A helical minibinder against elongation factor P

One tyrosine stood out on elongation factor P from Candidatus Uhrbacteria: it sat on a strand, with both helices of a 65-residue minibinder gathered around its ring. All structures and binding outcomes here were computed predictions, and none was measured.

The target sequence was: MASPNDIKKGTVINRGGELWLVINFQRVSPGKGSSFVRTRVKHLTTGKVKEENIKSSETLTFEDVQYKKMQYLYNDGNLYTFMDNQTYEQISITKTEIEETIPYLKEGLEVKVVTHNDNALTIEPPQKVQYTVVYTEPAIKGDTASGNVLKEAEMDNGLKVKVPAFINQGDEVLINTESGDYVERVSK

The starting binder was: DIEEIRRMIRNLSRFIKRLRKLIRRLEKKKPTKEVRRQLRRHRRILRKLQRMKREVERELRREEQ

Modelled complex:
């Protein structure tokens, strides 16, 4: 049992079996009436972010979670297997628990595996990951009047992303794994 | 610690055994384009794990001397 007054950045709250990470918080103490904590929380499985006001009188359940830095190795269509870089211990997580993150995985990608009571709950990839463009359509050279629009590109792991028209096959690019958006071309 | 190094070798050996079983199951399937792609990927990972195991085994020998 925990109080909202104990909330800190990084606290994990259990609400009905759903785990929420506190990204930011602000304690609000009106001159009269009930105090509350304004929180910005991220759902650990879906990544959805929301803002919530929690009355200071509310009873919360905090969860102790552990973050293990591990690398993604392979999957069998349902179980995704990760390896600890120091001990070579393995953790497997089902597709449904990490579905939103799967498009960004590539062999050897280091992620943080979030565990609770020795059970893997989800993974947290790096915010930005580098990929090689393996396919993209050429720019339409005869129609510059339409301006620069984004075009479809396919990364070396199969991820499809819209990129600026100046991106060519073979280019290395950074992709934001939270938004799915192109960030920049990696200079050589 | 020697016991930690031995545990690493055991973990890698278990990984290798599990991956070999997966490869054998795939080898028995109809050789579609997808099955061939999965086999190439898993065989590459198997070779990587085997190299890692050899590296840890060398570390064990150094510590035992």
């Amino acid at each position: 049992m925990a109080s909202p007054n104990d909330i800190k950045k990084g606290t994990v709250i259990n609400r009905g079996g759903e785990l929420w990470l506190v990204i930011n918080f602000q304690r609000v103490s009106p001159g009269k009436g009930s105090s509350f904590v304004r929180t910005r929380v991220k759902h650990l499985t879906t990544g959805k972010v929301k803002e919530e006001n929690i009355k200071s009188s509310e009873t919360l359940t905090f969860e102790d979670v552990q973050y293990k830095k591990m690398q993604y190795l392979y999957n069998d269509g349902n179980l995704y297997t990760f390896m600890d870089n120091q001990t070579y211990e393995q953790i497997s997580i089902t597709k449904t628990e990490i579905e939103e993150t799967i498009p960004y995985l590539k062999e050897g990608l280091e992620v943080k595996v979030v565990t609770h009571n020795d059970n893997a709950l989800t993974i947290e990839p790096p915010q930005k990951v580098q990929y090689t463009v393996v396919y993209t359509e050429p720019a339409i050279k005869g129609d510059t009047a339409s301006g620069n629009v984004l075009k479809e590109a396919e990364m070396d792991n199969g991820l499809k992303v819209k990129v600026p028209a100046f991106i060519n096959q073979g280019d290395e690019v950074l992709i934001n794994t939270e938004s799915g958006d192109y960030v920049e071309r990696v200079s050589k | 610690d020697i016991e930690e190094i031995r545990r690493m070798i055991r973990n890698l050996s278990r990984f290798i055994k599990r991956l070999r079983k997966l490869i054998r199951r795939l080898e028995k399937k109809k050789p579609t384009k997808e099955v061939r792609r999965q086999l190439r990927r898993h065989r590459r990972i198997l070779r990587k794990l085997q190299r890692m195991k050899r590296e840890v085994e060398r570390e064990l020998r150094r510590e035992e001397q």

That residue was the target's Tyr88. The site ran from it across Met83 and Gln90 to Leu73 and Tyr74, with Glu107 in a loop alongside.

With the starting binder as the current lead, the first design changed Leu12 to Tyr and was inferior by the score. The leucine, on helix 1, had rested against the target's Tyr88. The variant had no reliable placement, perhaps because the larger ring lacked room.

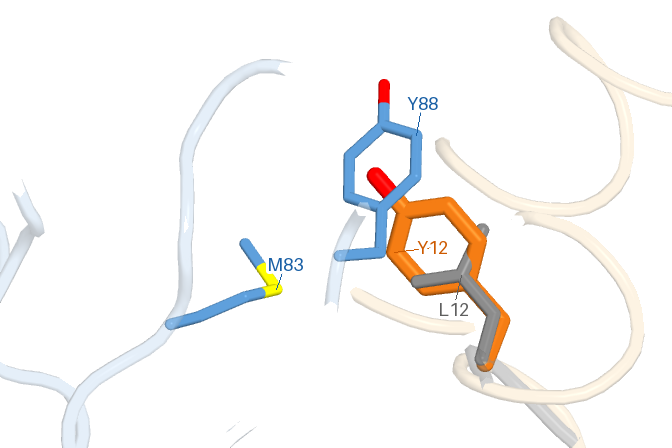
Leu12 to Tyr laid onto the earlier pose, with the old side chain gray, the new one orange, and target Met83 and Tyr88 blue. The close-ups each come from a single predicted structure, whose polar contacts are dashed; the text goes by what most predictions agree on, which may be fewer bonds.

Changing Asn11 to Asp also gave an inferior score. This helix 1 amide had hydrogen-bonded to the backbone of the target's Thr87 and touched Tyr88. Aspartate's side chain cannot donate a hydrogen bond, which may explain why the pose became uncertain.

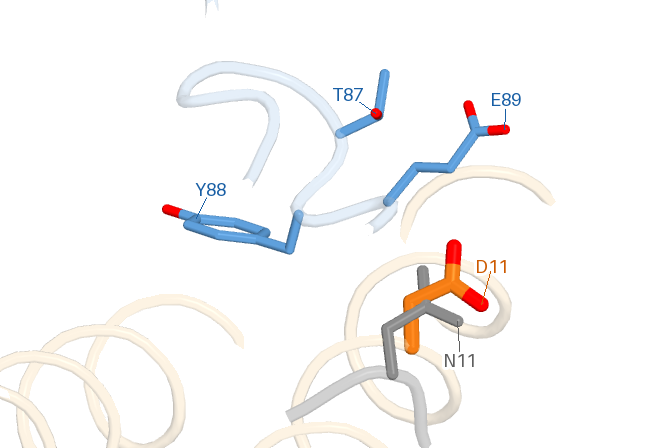
Asn11 to Asp, beside target Thr87, Tyr88 and Glu89.

Met8 to Glu, a turn earlier, was inferior to the current lead. Methionine had lain against the target's Thr87 and Tyr88, where a charge would probably be costly to shield from water. No dependable complex emerged.

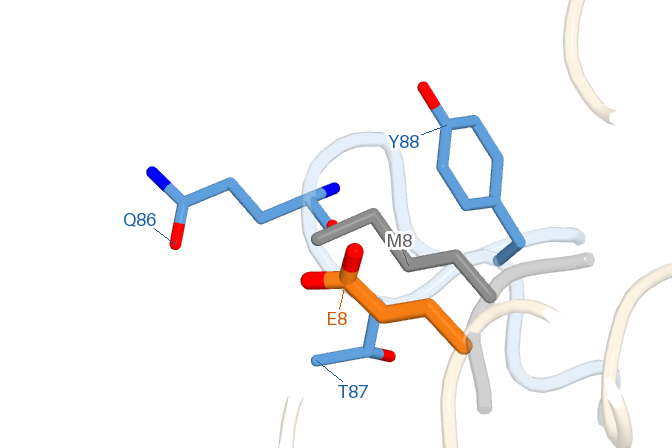
Met8 to Glu, with target Gln86, Thr87 and Tyr88.

The substitution of Leu19 to Ala proved inferior by the score. Leucine had reached from helix 1 to the target's Tyr74, and trimming it in this sequence left the binder's position unclear.

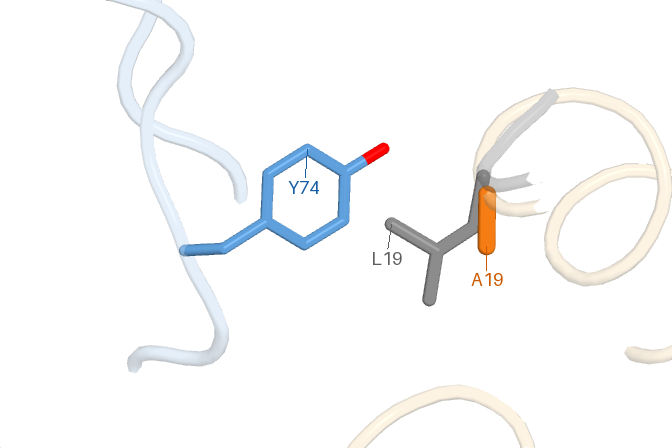
Leu19 to Ala, next to target Tyr74.

Phe15 to Lys produced an inferior design. From helix 1, the ring had covered the target's Leu73, Tyr74, Thr81, Met83 and Gln90. That largely nonpolar patch presumably disfavored a charge, and the variant could not be placed with confidence.

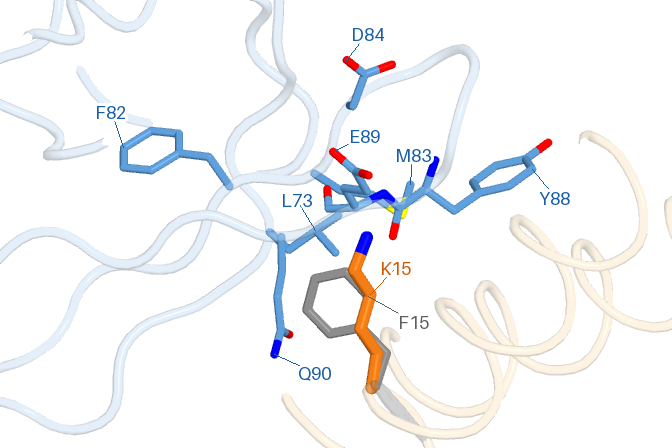
Phe15 to Lys laid onto the earlier pose, near target Leu73, Met83, Tyr88 and Gln90.

With Arg18 to Val, the score was again inferior. Arginine had extended from helix 1 to hydrogen-bond with the target's Gln90. Valine offered neither the reach nor the polar tip, a possible reason for its doubtful pose.

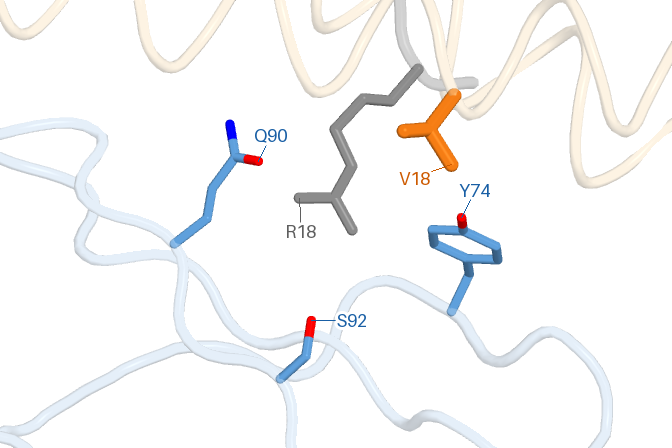
Arg18 to Val, with target Tyr74, Gln90 and Ser92.

Phe15 to Leu produced a far superior design by the score. Leucine kept the ring's contacts with the target's Leu73, Met83 and Gln90 but gave up the packing against Tyr74 and Thr81. A smaller side chain that was still hydrophobic may have let the helix settle more comfortably. This design became the current lead.

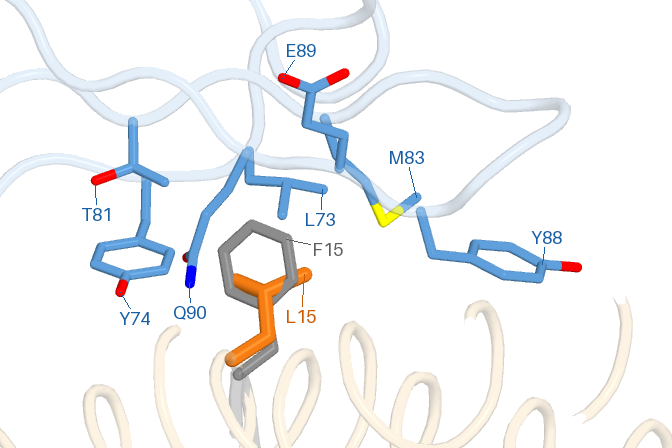
Phe15 to Leu, among target Leu73, Tyr74, Thr81, Met83 and Gln90.

On that background, Leu19 to Tyr was far inferior. The leucine had met the target's Tyr74, whereas the variant found no convincing pose, possibly because a bulky ring crowded that spot.

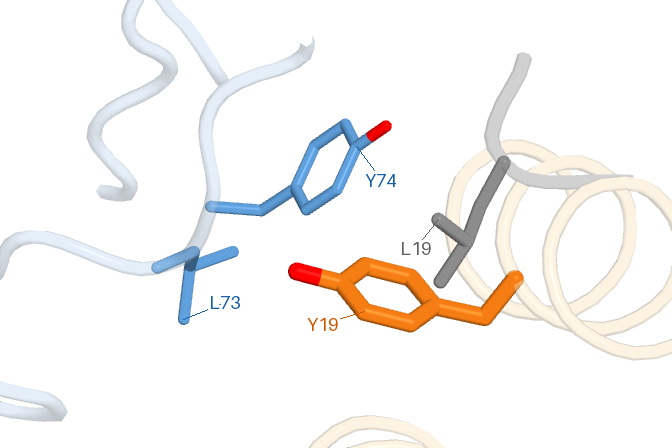
Leu19 to Tyr, beside target Leu73 and Tyr74.

Changing Asn11 to Gly was far inferior by the score. The hydrogen bond to the target's Thr87 backbone vanished, along with the packing against Tyr88 and Glu89, and glycine merely grazed Tyr88 and Gln90. New contacts from binder Leu15 to target Tyr74, and from binder Leu49 to target Met83, did not compensate. Together with the aspartate result, this suggested that the amide itself mattered.

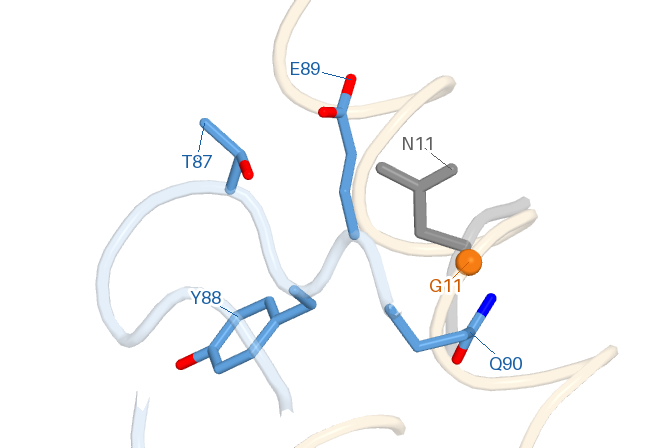
Asn11 to Gly, with target Thr87, Tyr88, Glu89 and Gln90.

Arg44 to Lys scored about level with the current lead and was not kept. The arginine, on helix 2, had formed a salt bridge with the target's Glu107, while lysine found no lasting partner. The bridge therefore seemed dispensable.

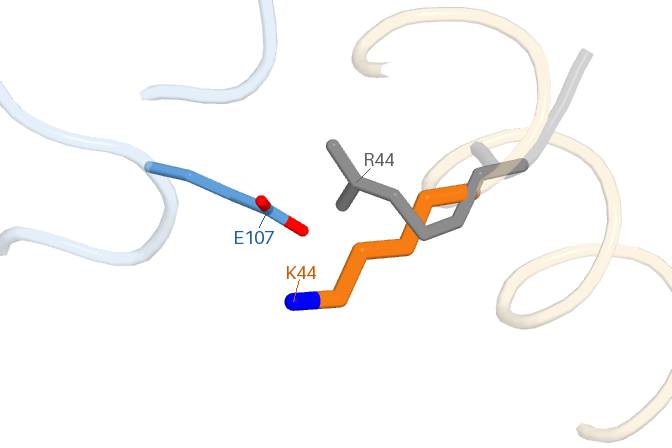
Arg44 to Lys, near target Glu107.

The design carrying Arg18 to Leu was inferior. In the current lead, arginine lay against the target's Gln90, but leucine only brushed that residue and Tyr74. Like valine, it may have been too short and too nonpolar to engage the glutamine.

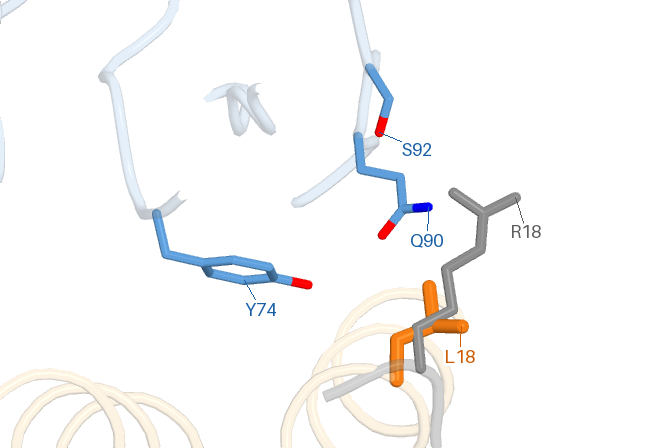
Arg18 to Leu, with target Tyr74, Gln90 and Ser92.

Arg14 to Thr and Ile45 to Tyr came together, and the pair was far inferior by the score. Arg14, on helix 1, had scarcely reached the target's Gln90, while Ile45, on helix 2, had leaned on Glu107. Threonine might have weakened the helix, or tyrosine might have crowded the interface, but the pose was unreliable and the effects could not be separated.

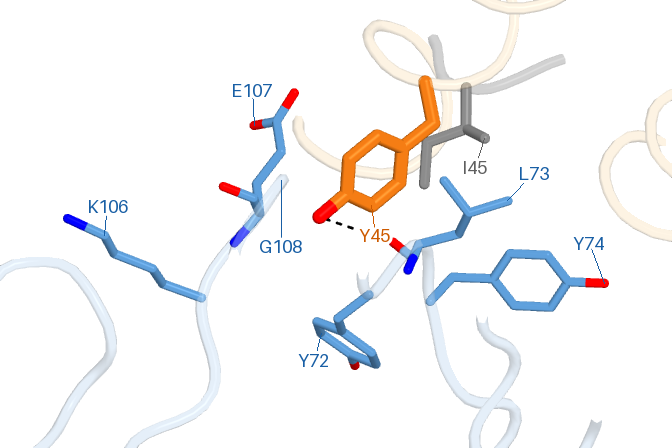
Ile45 to Tyr, among target Tyr72, Leu73, Tyr74 and Glu107.

For Val56 to Tyr, the score was far inferior as well. Valine, late in helix 2, had made only glancing contact with the target's Tyr88. As at binder position 12, a tyrosine here left no trustworthy pose, hinting at limited space.

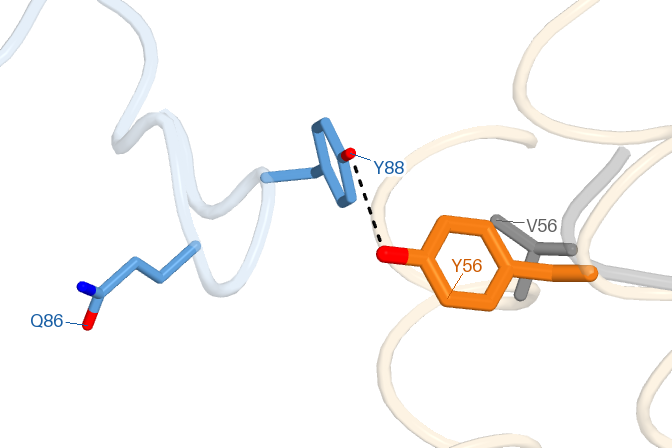
Val56 to Tyr, beside target Gln86 and Tyr88.

Glu3 to Pro was superior by the score and joined Leu15 in the current lead. Neither residue made sustained contact with the target, so the contacts did not explain the gain. Proline is often tolerated in the first turn of a helix, and an effect on the binder's own shape was possible.

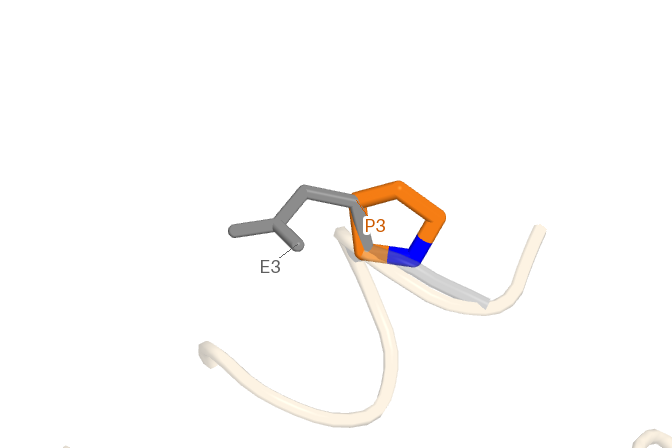
Glu3 to Pro, with no target residue close enough to be drawn.

Against this lead, Arg18 to Thr was inferior. Arginine had hydrogen-bonded to the target's Gln90 and Ser92, whereas threonine just skimmed Tyr74 and Gln90. Binder Val56 also lost its packing against target Tyr88. Reduced reach again seemed a plausible cause.

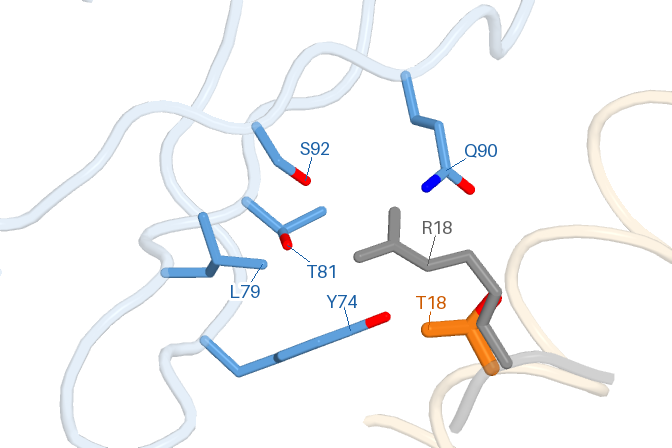
Arg18 to Thr, near target Tyr74, Gln90 and Ser92.

Leu19 to Ala combined with Lys48 to Met was superior by the score, and both were carried forward. Alanine still met the target's Tyr74. On helix 2, lysine had lightly touched the target's Gln71 and Glu107, and methionine touched Gln71 and Leu73 just as lightly.

Elsewhere, binder Leu15 gained a backbone hydrogen bond to target Tyr74, and binder Arg18 settled against the same ring. Binder Arg41 gained a hydrogen bond to the target's Leu73 backbone, while binder His42 lost one to the Asn75 backbone. Alanine alone had been inferior in the starting binder, so its effect may have depended on Leu15, Pro3 or Met48, or methionine may have supplied the gain. Neither substitution could be credited alone.

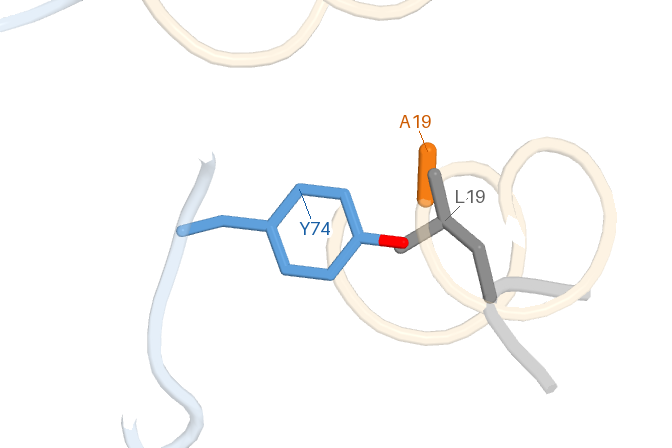
Leu19 to Ala, beside target Tyr74.

Arg18 to Glu with Ile45 to Val left the score essentially unchanged, and the current lead stood. Glutamate stayed against the target's Tyr74, though close to the like charge of Asp76, and valine kept isoleucine's contacts with Leu73, Tyr74 and Glu107. The salt bridge to target Glu107 passed from binder Arg44 to Arg41, which lost its hydrogen bond to the target's Leu73 backbone. Arginine was thus replaceable at position 18 in this setting, although the two substitutions may have offset each other.

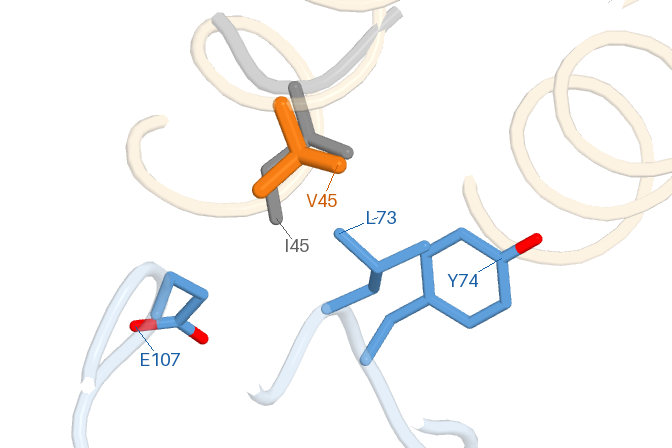
Ile45 to Val, with target Leu73, Tyr74 and Glu107.

The best design overall carried Glu3 to Pro, Phe15 to Leu, Leu19 to Ala and Lys48 to Met. It was far superior to the start by the score, and its interface was predicted with confidence.

Its sequence was: DIPEIRRMIRNLSRLIKRARKLIRRLEKKKPTKEVRRQLRRHRRILRMLQRMKREVERELRREEQ

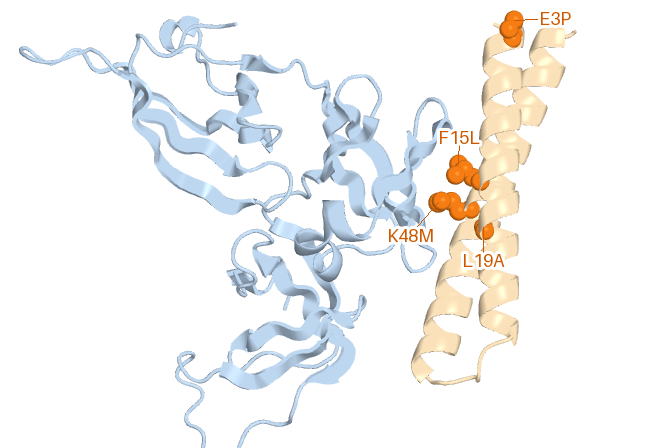
The whole final complex, with the target pale blue, the binder pale orange, and side chains that differ from the start as orange spheres.

The predictions favored a binder that met the target's two tyrosines, Tyr74 and Tyr88, mostly with aliphatic side chains. Binder Met8, Leu12, Met52 and Val56 surrounded Tyr88, while Ala19, Leu22 and Ile45 joined Arg18 and His42 around Tyr74. Between these groups, the clearest preferences were for leucine at binder position 15, over target Leu73 and Met83, and for asparagine at 11, bonded to the target's Thr87 backbone. A long polar side chain appeared to suit position 18, and the salt bridge from 44 looked optional. Proline was favored at 3, away from the interface, and alanine at 19 had support only alongside Met48 in the improved binder.

The predictions argued against glutamate at binder position 8, aspartate or glycine at 11, lysine at 15, and valine, leucine or threonine at 18. They also disfavored every design that introduced a tyrosine, whether alone at 12, 19 or 56, or at 45 as part of a pair.